# Shaping a nanobody against a beta-lactamase

An aspartate stood out on the target, a bacterial beta-lactamase: set in a loop among helices, it formed a salt bridge with an arginine of the starting nanobody.

Target sequence: MKKTFIALSLFTTLVHADLFNDGVKAYENGNYKEAMRLYEKAALQGNTNAQYNLGVMYANGKGVRQDFTKALKWFQIAADHRDASAQYNLGIMYENGRGVRQNKSQAKEFYGQACDNGLQLGCEAYKDLNEKGF

Starting nanobody: EVQLVESGGGLVQPGGSLRLSCAASGGTSSGRPMGWFRQAPGKEREFVAAILPIFGKTAYADSVKGRFTISADNSKNTAYLQMNSLKPEDTAVYYCAKQRPGPGIDWGQGTLVTVSS

The two are predicted to dock like this:
Amino acid sequence: MKKTFIALSLFTTLVHADLFNDGVKAYENGNYKEAMRLYEKAALQGNTNAQYNLGVMYANGKGVRQDFTKALKWFQIAADHRDASAQYNLGIMYENGRGVRQNKSQAKEFYGQACDNGLQLGCEAYKDLNEKGF
Amino acid sequence: EVQLVESGGGLVQPGGSLRLSCAASGGTSSGRPMGWFRQAPGKEREFVAAILPIFGKTAYADSVKGRFTISADNSKNTAYLQMNSLKPEDTAVYYCAKQRPGPGIDWGQGTLVTVSS
Repeated sequence: MKKTFIALSLFTTLVHADLFNDGVKAYENGNYKEAMRLYEKAALQGNTNAQYNLGVMYANGKGVRQDFTKALKWFQIAADHRDASAQYNLGIMYENGRGVRQNKSQAKEFYGQACDNGLQLGCEAYKDLNEKGF
Repeated sequence: EVQLVESGGGLVQPGGSLRLSCAASGGTSSGRPMGWFRQAPGKEREFVAAILPIFGKTAYADSVKGRFTISADNSKNTAYLQMNSLKPEDTAVYYCAKQRPGPGIDWGQGTLVTVSS
């Protein structure tokens, strides 16, 4: 009983990791719909790279019709897990009103989060908006 | 595992130009920020330029604004740094950088740029 549970748990973990990597392979082969399907499964299981990649795909309209509202949702999920690139993308989306009403003060806060998590692009964008009075 | 390979460094006279390239391979996310840092002998590594390929958003250190231009080719997973009006102060090892998920940066091996008469 205990041995079987441990083995099943390890197997589930390995399948989870394989889902994301298979998604990357599908994407690299131009199979964007399959990549999206695999990324969605991995993202729902907590894979932050998959969450980020879904945000990118919705923002670019690859494998799916472009949808900035869905891109923002996936970037927010990744950003809540401290993905600095996702925090920076949210900053851009708020700064320019993509999928959300423009709000430069909110953009500055997201840029600050990205900066705090080590992304220099976030630091520079925060400084720029701060100097502009936001 | 992401591998970053820089190229394009060399010796150039003041006022000259160089173009650096950084090809990323083995990456798991094609839309993540890329950039360049540099380190002169005896000095700390400093930020030069960065780009977010998805939106083309860029940032530059004040010391290089107007002289350097960063760009990206997402189809080749490659970032470029066009360096014009080079000065002796630009002499450094230039490192390509790519943002990891969360905190952290993947670094290239560096390429030497020497600006000297």

All structures and binding effects came from computation, not measurement. Numbering runs sequentially along each chain rather than following an antibody scheme.

That aspartate was D83, and its partner was R32 in CDR1, the first of the binder's hypervariable loops. CDR2 lay against the target's V56, Y88 and I92, and CDR3 against its N49 and L119. Each candidate was compared with the reference, the best design up to that point.

## G27S and I51V

The binder was changed by G27S in CDR1 and I51V in CDR2, with no net effect on predicted binding. Glycine had only grazed the target's V24, whereas serine hydrogen-bonded to its N21. Position 51 brushed the target's L121 with either side chain. A new hydrogen bond need not pay, since it often replaces one to water. Neither change was kept.

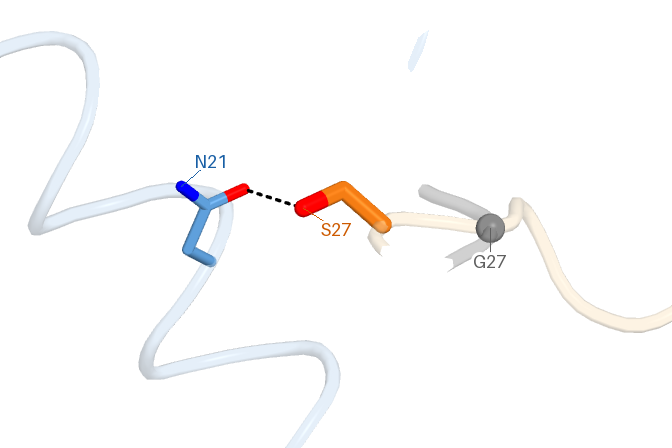
G27S near target N21, with the old binder overlaid on the new pose; old side chains are gray, new ones orange and target residues blue. These views use one predicted model apiece and draw its polar contacts as dashes; the text follows the consensus of the predictions, so the two can differ.

## T28F and S29T

For the T28F/S29T variant, predicted binding strength persisted. In CDR1, T28 had skimmed the target's F20 and V24, while phenylalanine packed against its N49. Threonine at 29 lost the serine's hydrogen bond to target N53. Gain and loss may have cancelled, and the starting design remained the reference.

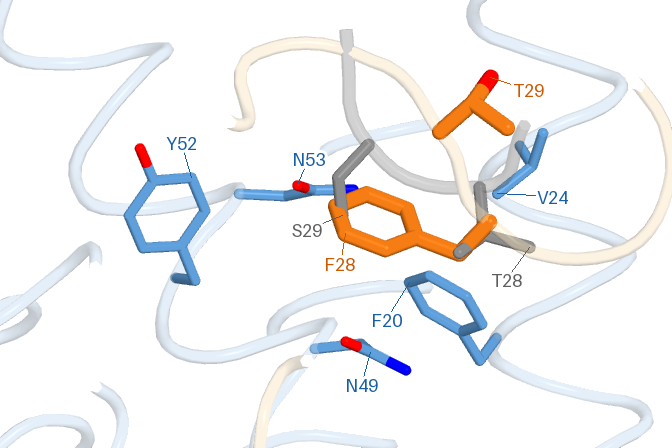
T28F and S29T with target F20, V24, N49, Y52 and N53.

## I54L and P101N

For the I54L/P101N variant, modelled binding improved. In CDR2, leucine retained the isoleucine's contacts with target V56 and N60 and added A59 and F75; branching farther from the backbone may have suited this largely nonpolar patch. In CDR3, asparagine rested on target N49, as proline had.

Elsewhere, binder R32 gained packing on S85, D62 a salt bridge to K127, and G102 a backbone hydrogen bond to N49. Binder S29 lost its bond to N53, and Q99 its contact with L119. Neither change could be credited alone, and both entered the reference.

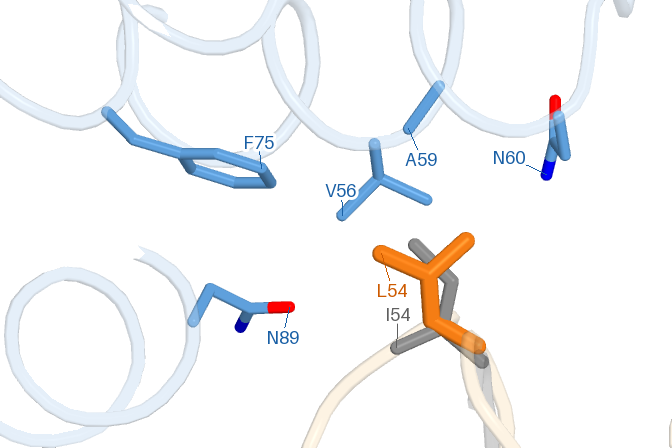
I54L with target V56, A59, N60, F75 and N89.

## G102F and I105A

The G102F/I105A variant was predicted to bind the target better. In CDR3, position 102 traded its backbone hydrogen bond to target N49 for packing on R82, whose flat guanidinium group can suit an aromatic ring. Position 105 had no stable contact before or after. Binder P33 and Q99 regained target S85 and L119, respectively, while the salt bridge from binder D62 disappeared. The ring was a plausible contributor, though not tested alone. Both changes were carried forward.

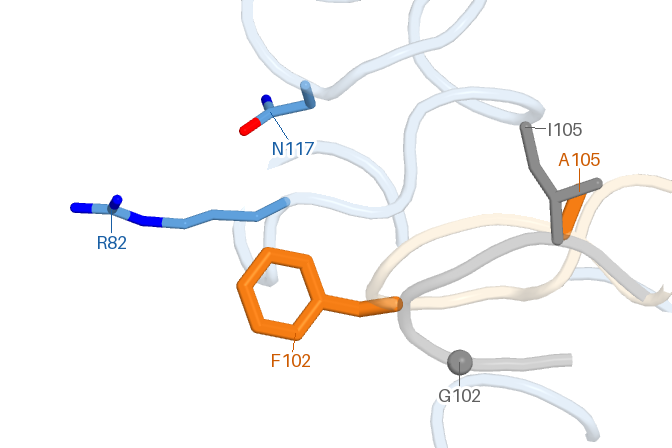
G102F and I105A with target R82 and N117, the old binder overlaid on the new pose.

## S29V

The binder was changed by S29V in CDR1, and what followed was a predicted impairment. Serine, by now only lightly touching target Y52 and N53, gave way to a valine packed on N49. Binder F102 also lost target R82, so the cost may have been partly indirect. Serine stayed.

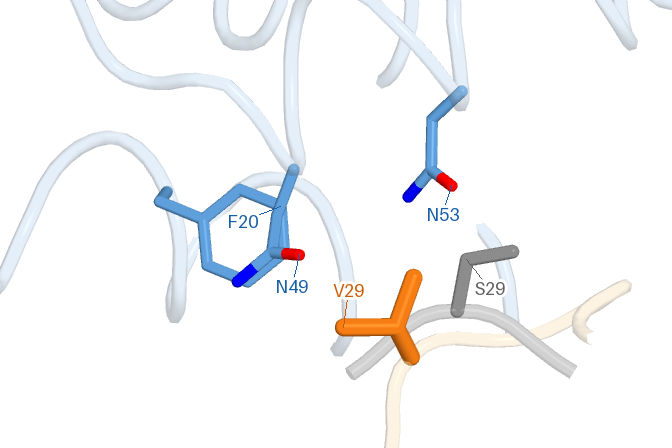
S29V with target F20, N49 and N53, the old binder overlaid on the new pose.

## L54I and Q99R

For the L54I/Q99R variant, computed binding strength shrank. Isoleucine held target V56 and A59 but lost N60 and F75. In CDR3, arginine preserved the glutamine's packing on target L119 and added a hydrogen bond to the backbone of N117. The result was consistent with a preference for leucine at 54, although the new charge could also have cost something. Both changes were dropped.

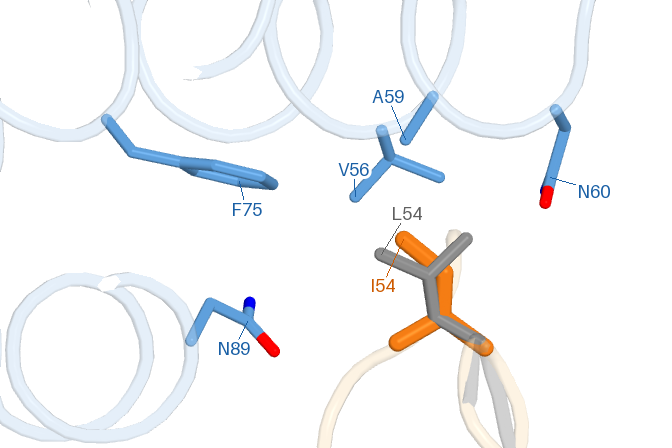
L54I with target V56, A59, N60, F75 and N89.

## L52Y and F55V

For the L52Y/F55V variant, predicted binding deteriorated sharply. In CDR2, leucine had rested on target Y88; tyrosine also packed on N89 and L121 and hydrogen-bonded to the target's Y52 and N89. Phenylalanine at 55 had covered target N89, I92, M93 and R98, but valine merely grazed Y88 and N89.

Binder R32 and P33 also lost packing on S85, and L54 on the target's A59. Lost coverage at 55, crowding at 52, or both could have been responsible. The reference stood.

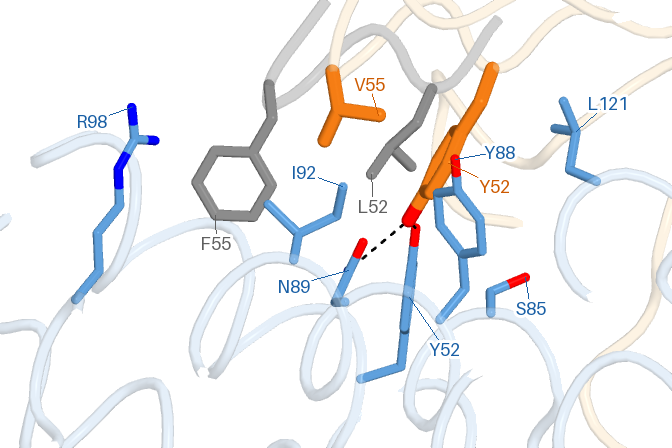
L52Y and F55V with target Y52, Y88, N89, I92, R98 and L121.

## L54M

The L54M variant was expected to bind the target about as well. Methionine kept target V56, N60 and F75, losing its A59. The patch apparently accepted a flexible nonpolar chain too, but without an advantage, so leucine remained.

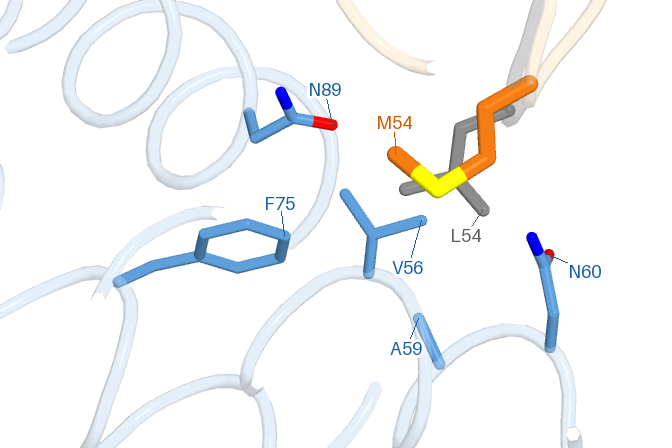
L54M with target V56, A59, N60, F75 and N89.

## F55W

The binder was changed by F55W, and the prediction was enhanced binding. Tryptophan retained target I92, M93 and R98, reached the target's A59 and F68, and hydrogen-bonded to N89, where phenylalanine had only packed. Binder L54 lost target F75.

Because this change came alone, the gain belonged to it. Indole offers a broad nonpolar face and an NH donor, which plausibly matched a hydrophobic patch bordered by asparagine. This candidate became the reference.

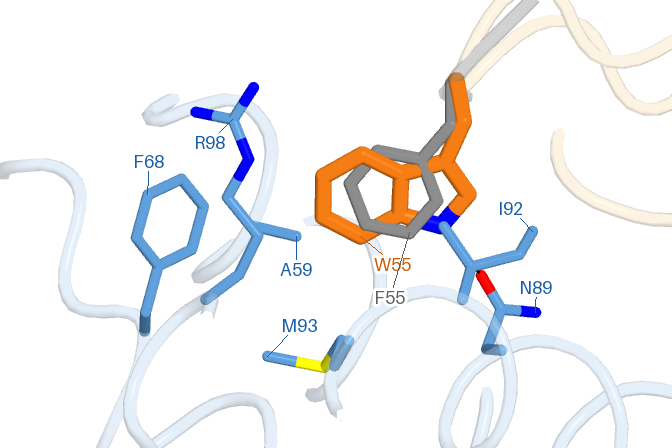
F55W with target A59, F68, N89, I92, M93 and R98.

## G31L

For the G31L variant, modelled binding strength held steady. This CDR1 position kept its backbone hydrogen bond to target Y52, and leucine added packing on Y27, N53 and V56. The contacts did not explain why nothing was gained. Glycine was retained.

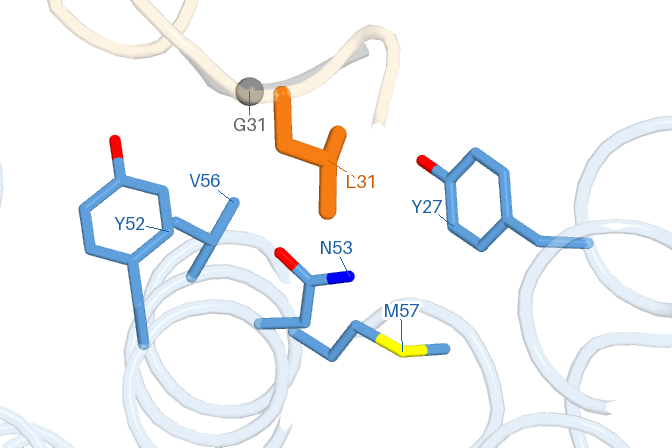
G31L with target Y27, Y52, N53, V56 and M57.

## L52W and N101S

For the L52W/N101S variant, computed binding deteriorated greatly. Tryptophan spread beyond target Y88 to S85, N89 and L121, hydrogen-bonding to N89. Serine at 101 replaced packing on target N49 with a hydrogen bond. Meanwhile, binder P33 lost S85 and W55 lost the target's A59. As with tyrosine, a large ring at 52 may have displaced its neighbors, though the serine's share was unknown. Neither change was adopted.

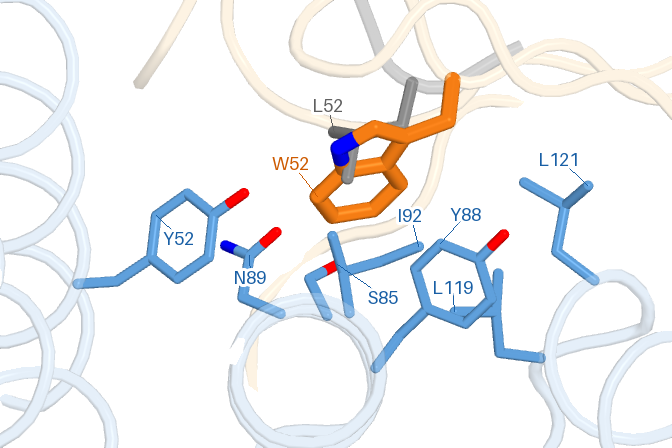
L52W with target Y52, S85, Y88, N89 and L121.

## G31P and R32K

The G31P/R32K variant was predicted to bind the target worse. Proline preserved the backbone bond to target Y52 and packed on Y52 and V56. Lysine kept the D83 salt bridge and the packing on Y52 and S85, but lost arginine's hydrogen bonds to N49 and S85. Binder S30 gained a bond to N53, and N101 a contact with T48.

Lysine probably could not replace the guanidinium's spread of donors, although proline's rigidity may also have mattered. The reference was unchanged.

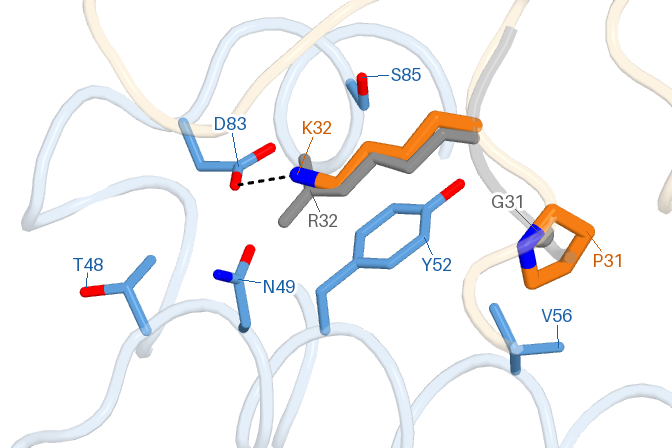
G31P and R32K with target T48, N49, Y52, V56, D83 and S85.

## W55F and Q99K

The binder was changed by W55F and Q99K, which impaired predicted binding. Phenylalanine gave up the target's A59 and F68 and the hydrogen bond to N89, while binder L54 recovered F75. Lysine at 99 touched target G118 as well as L119. Undoing the earlier tryptophan gain could have explained the decline, leaving lysine's effect unclear. Both changes were discarded.

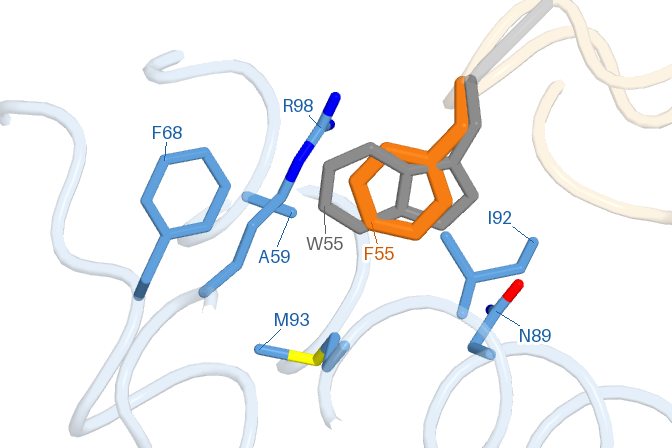
W55F with target A59, F68, N89, I92, M93 and R98.

## K57M and Q99E

For the K57M/Q99E variant, expected binding strength fell. In CDR2, lysine had lain against target Y88 and I92, whereas methionine held only I92. Glutamate at 99 still packed on target L119, but binder F102 lost R82. Either the reduced packing or the shift toward negative charge might have hurt. The reference was kept.

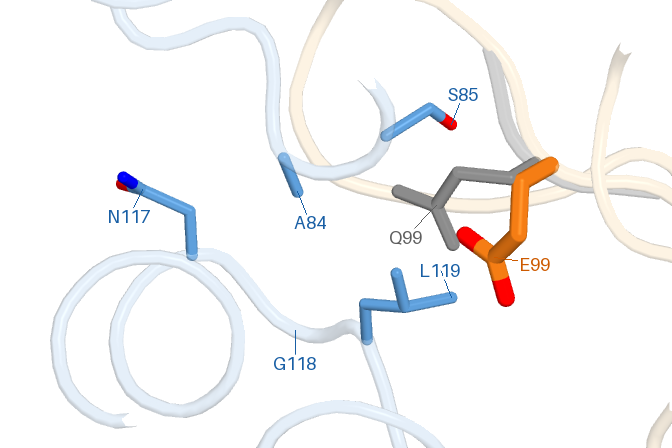
Q99E with target A84, S85, N117, G118 and L119.

## P33I and L52F

For the P33I/L52F variant, modelled binding deteriorated substantially. In CDR1, isoleucine kept target L119 and L121 but exchanged S85 for Y88. Phenylalanine at 52 added target N89 and I92 to Y88. Binder N101 gained T48 and D83, but framework F47 lost E124, L54 lost V56, and W55 lost the target's A59.

These scattered losses suggested a shifted fit, caused by the ring's bulk, the removal of proline, or both. Neither change was retained.

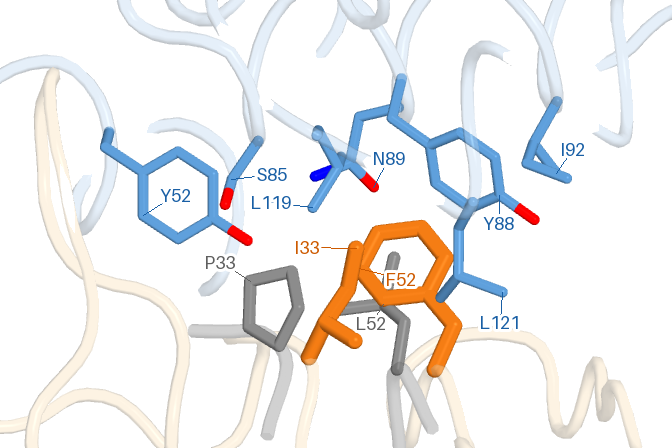
P33I and L52F with target S85, Y88, N89, I92, L119 and L121.

## What the target wanted

The best design was the F55W candidate, which also carried I54L, P101N, G102F and I105A. It had a confidently modelled interface and was predicted to bind far better than the start.

Final nanobody: EVQLVESGGGLVQPGGSLRLSCAASGGTSSGRPMGWFRQAPGKEREFVAAILPLWGKTAYADSVKGRFTISADNSKNTAYLQMNSLKPEDTAVYYCAKQRNFPGADWGQGTLVTVSS

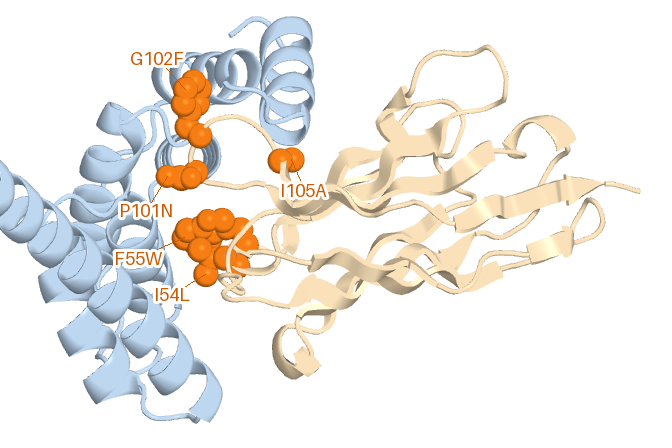
The final complex, with the target pale blue, the binder pale orange and side chains that differ from the start as orange spheres.

The predictions favored tryptophan at binder position 55, covering the target's F68, I92 and M93 and hydrogen-bonding to N89. Beside it, leucine or methionine at 54 suited the patch around target V56. Arginine at 32 tied together the target's D83, N49 and S85, while proline at 33 rested on L119 and L121. On evidence from paired changes, phenylalanine at 102 suited target R82, and K57, Q99 and N101 were worth keeping. Framework F47, never varied, lay against target Q120 and E124.

The predictions disfavored valine at 29. Every candidate with an aromatic residue at 52 or a charge at 99 also fared worse, though each carried another change. The favored pattern was a broad ring at 55 and a modest leucine at 52, with added bulk to be avoided where it pulled neighboring residues off the target.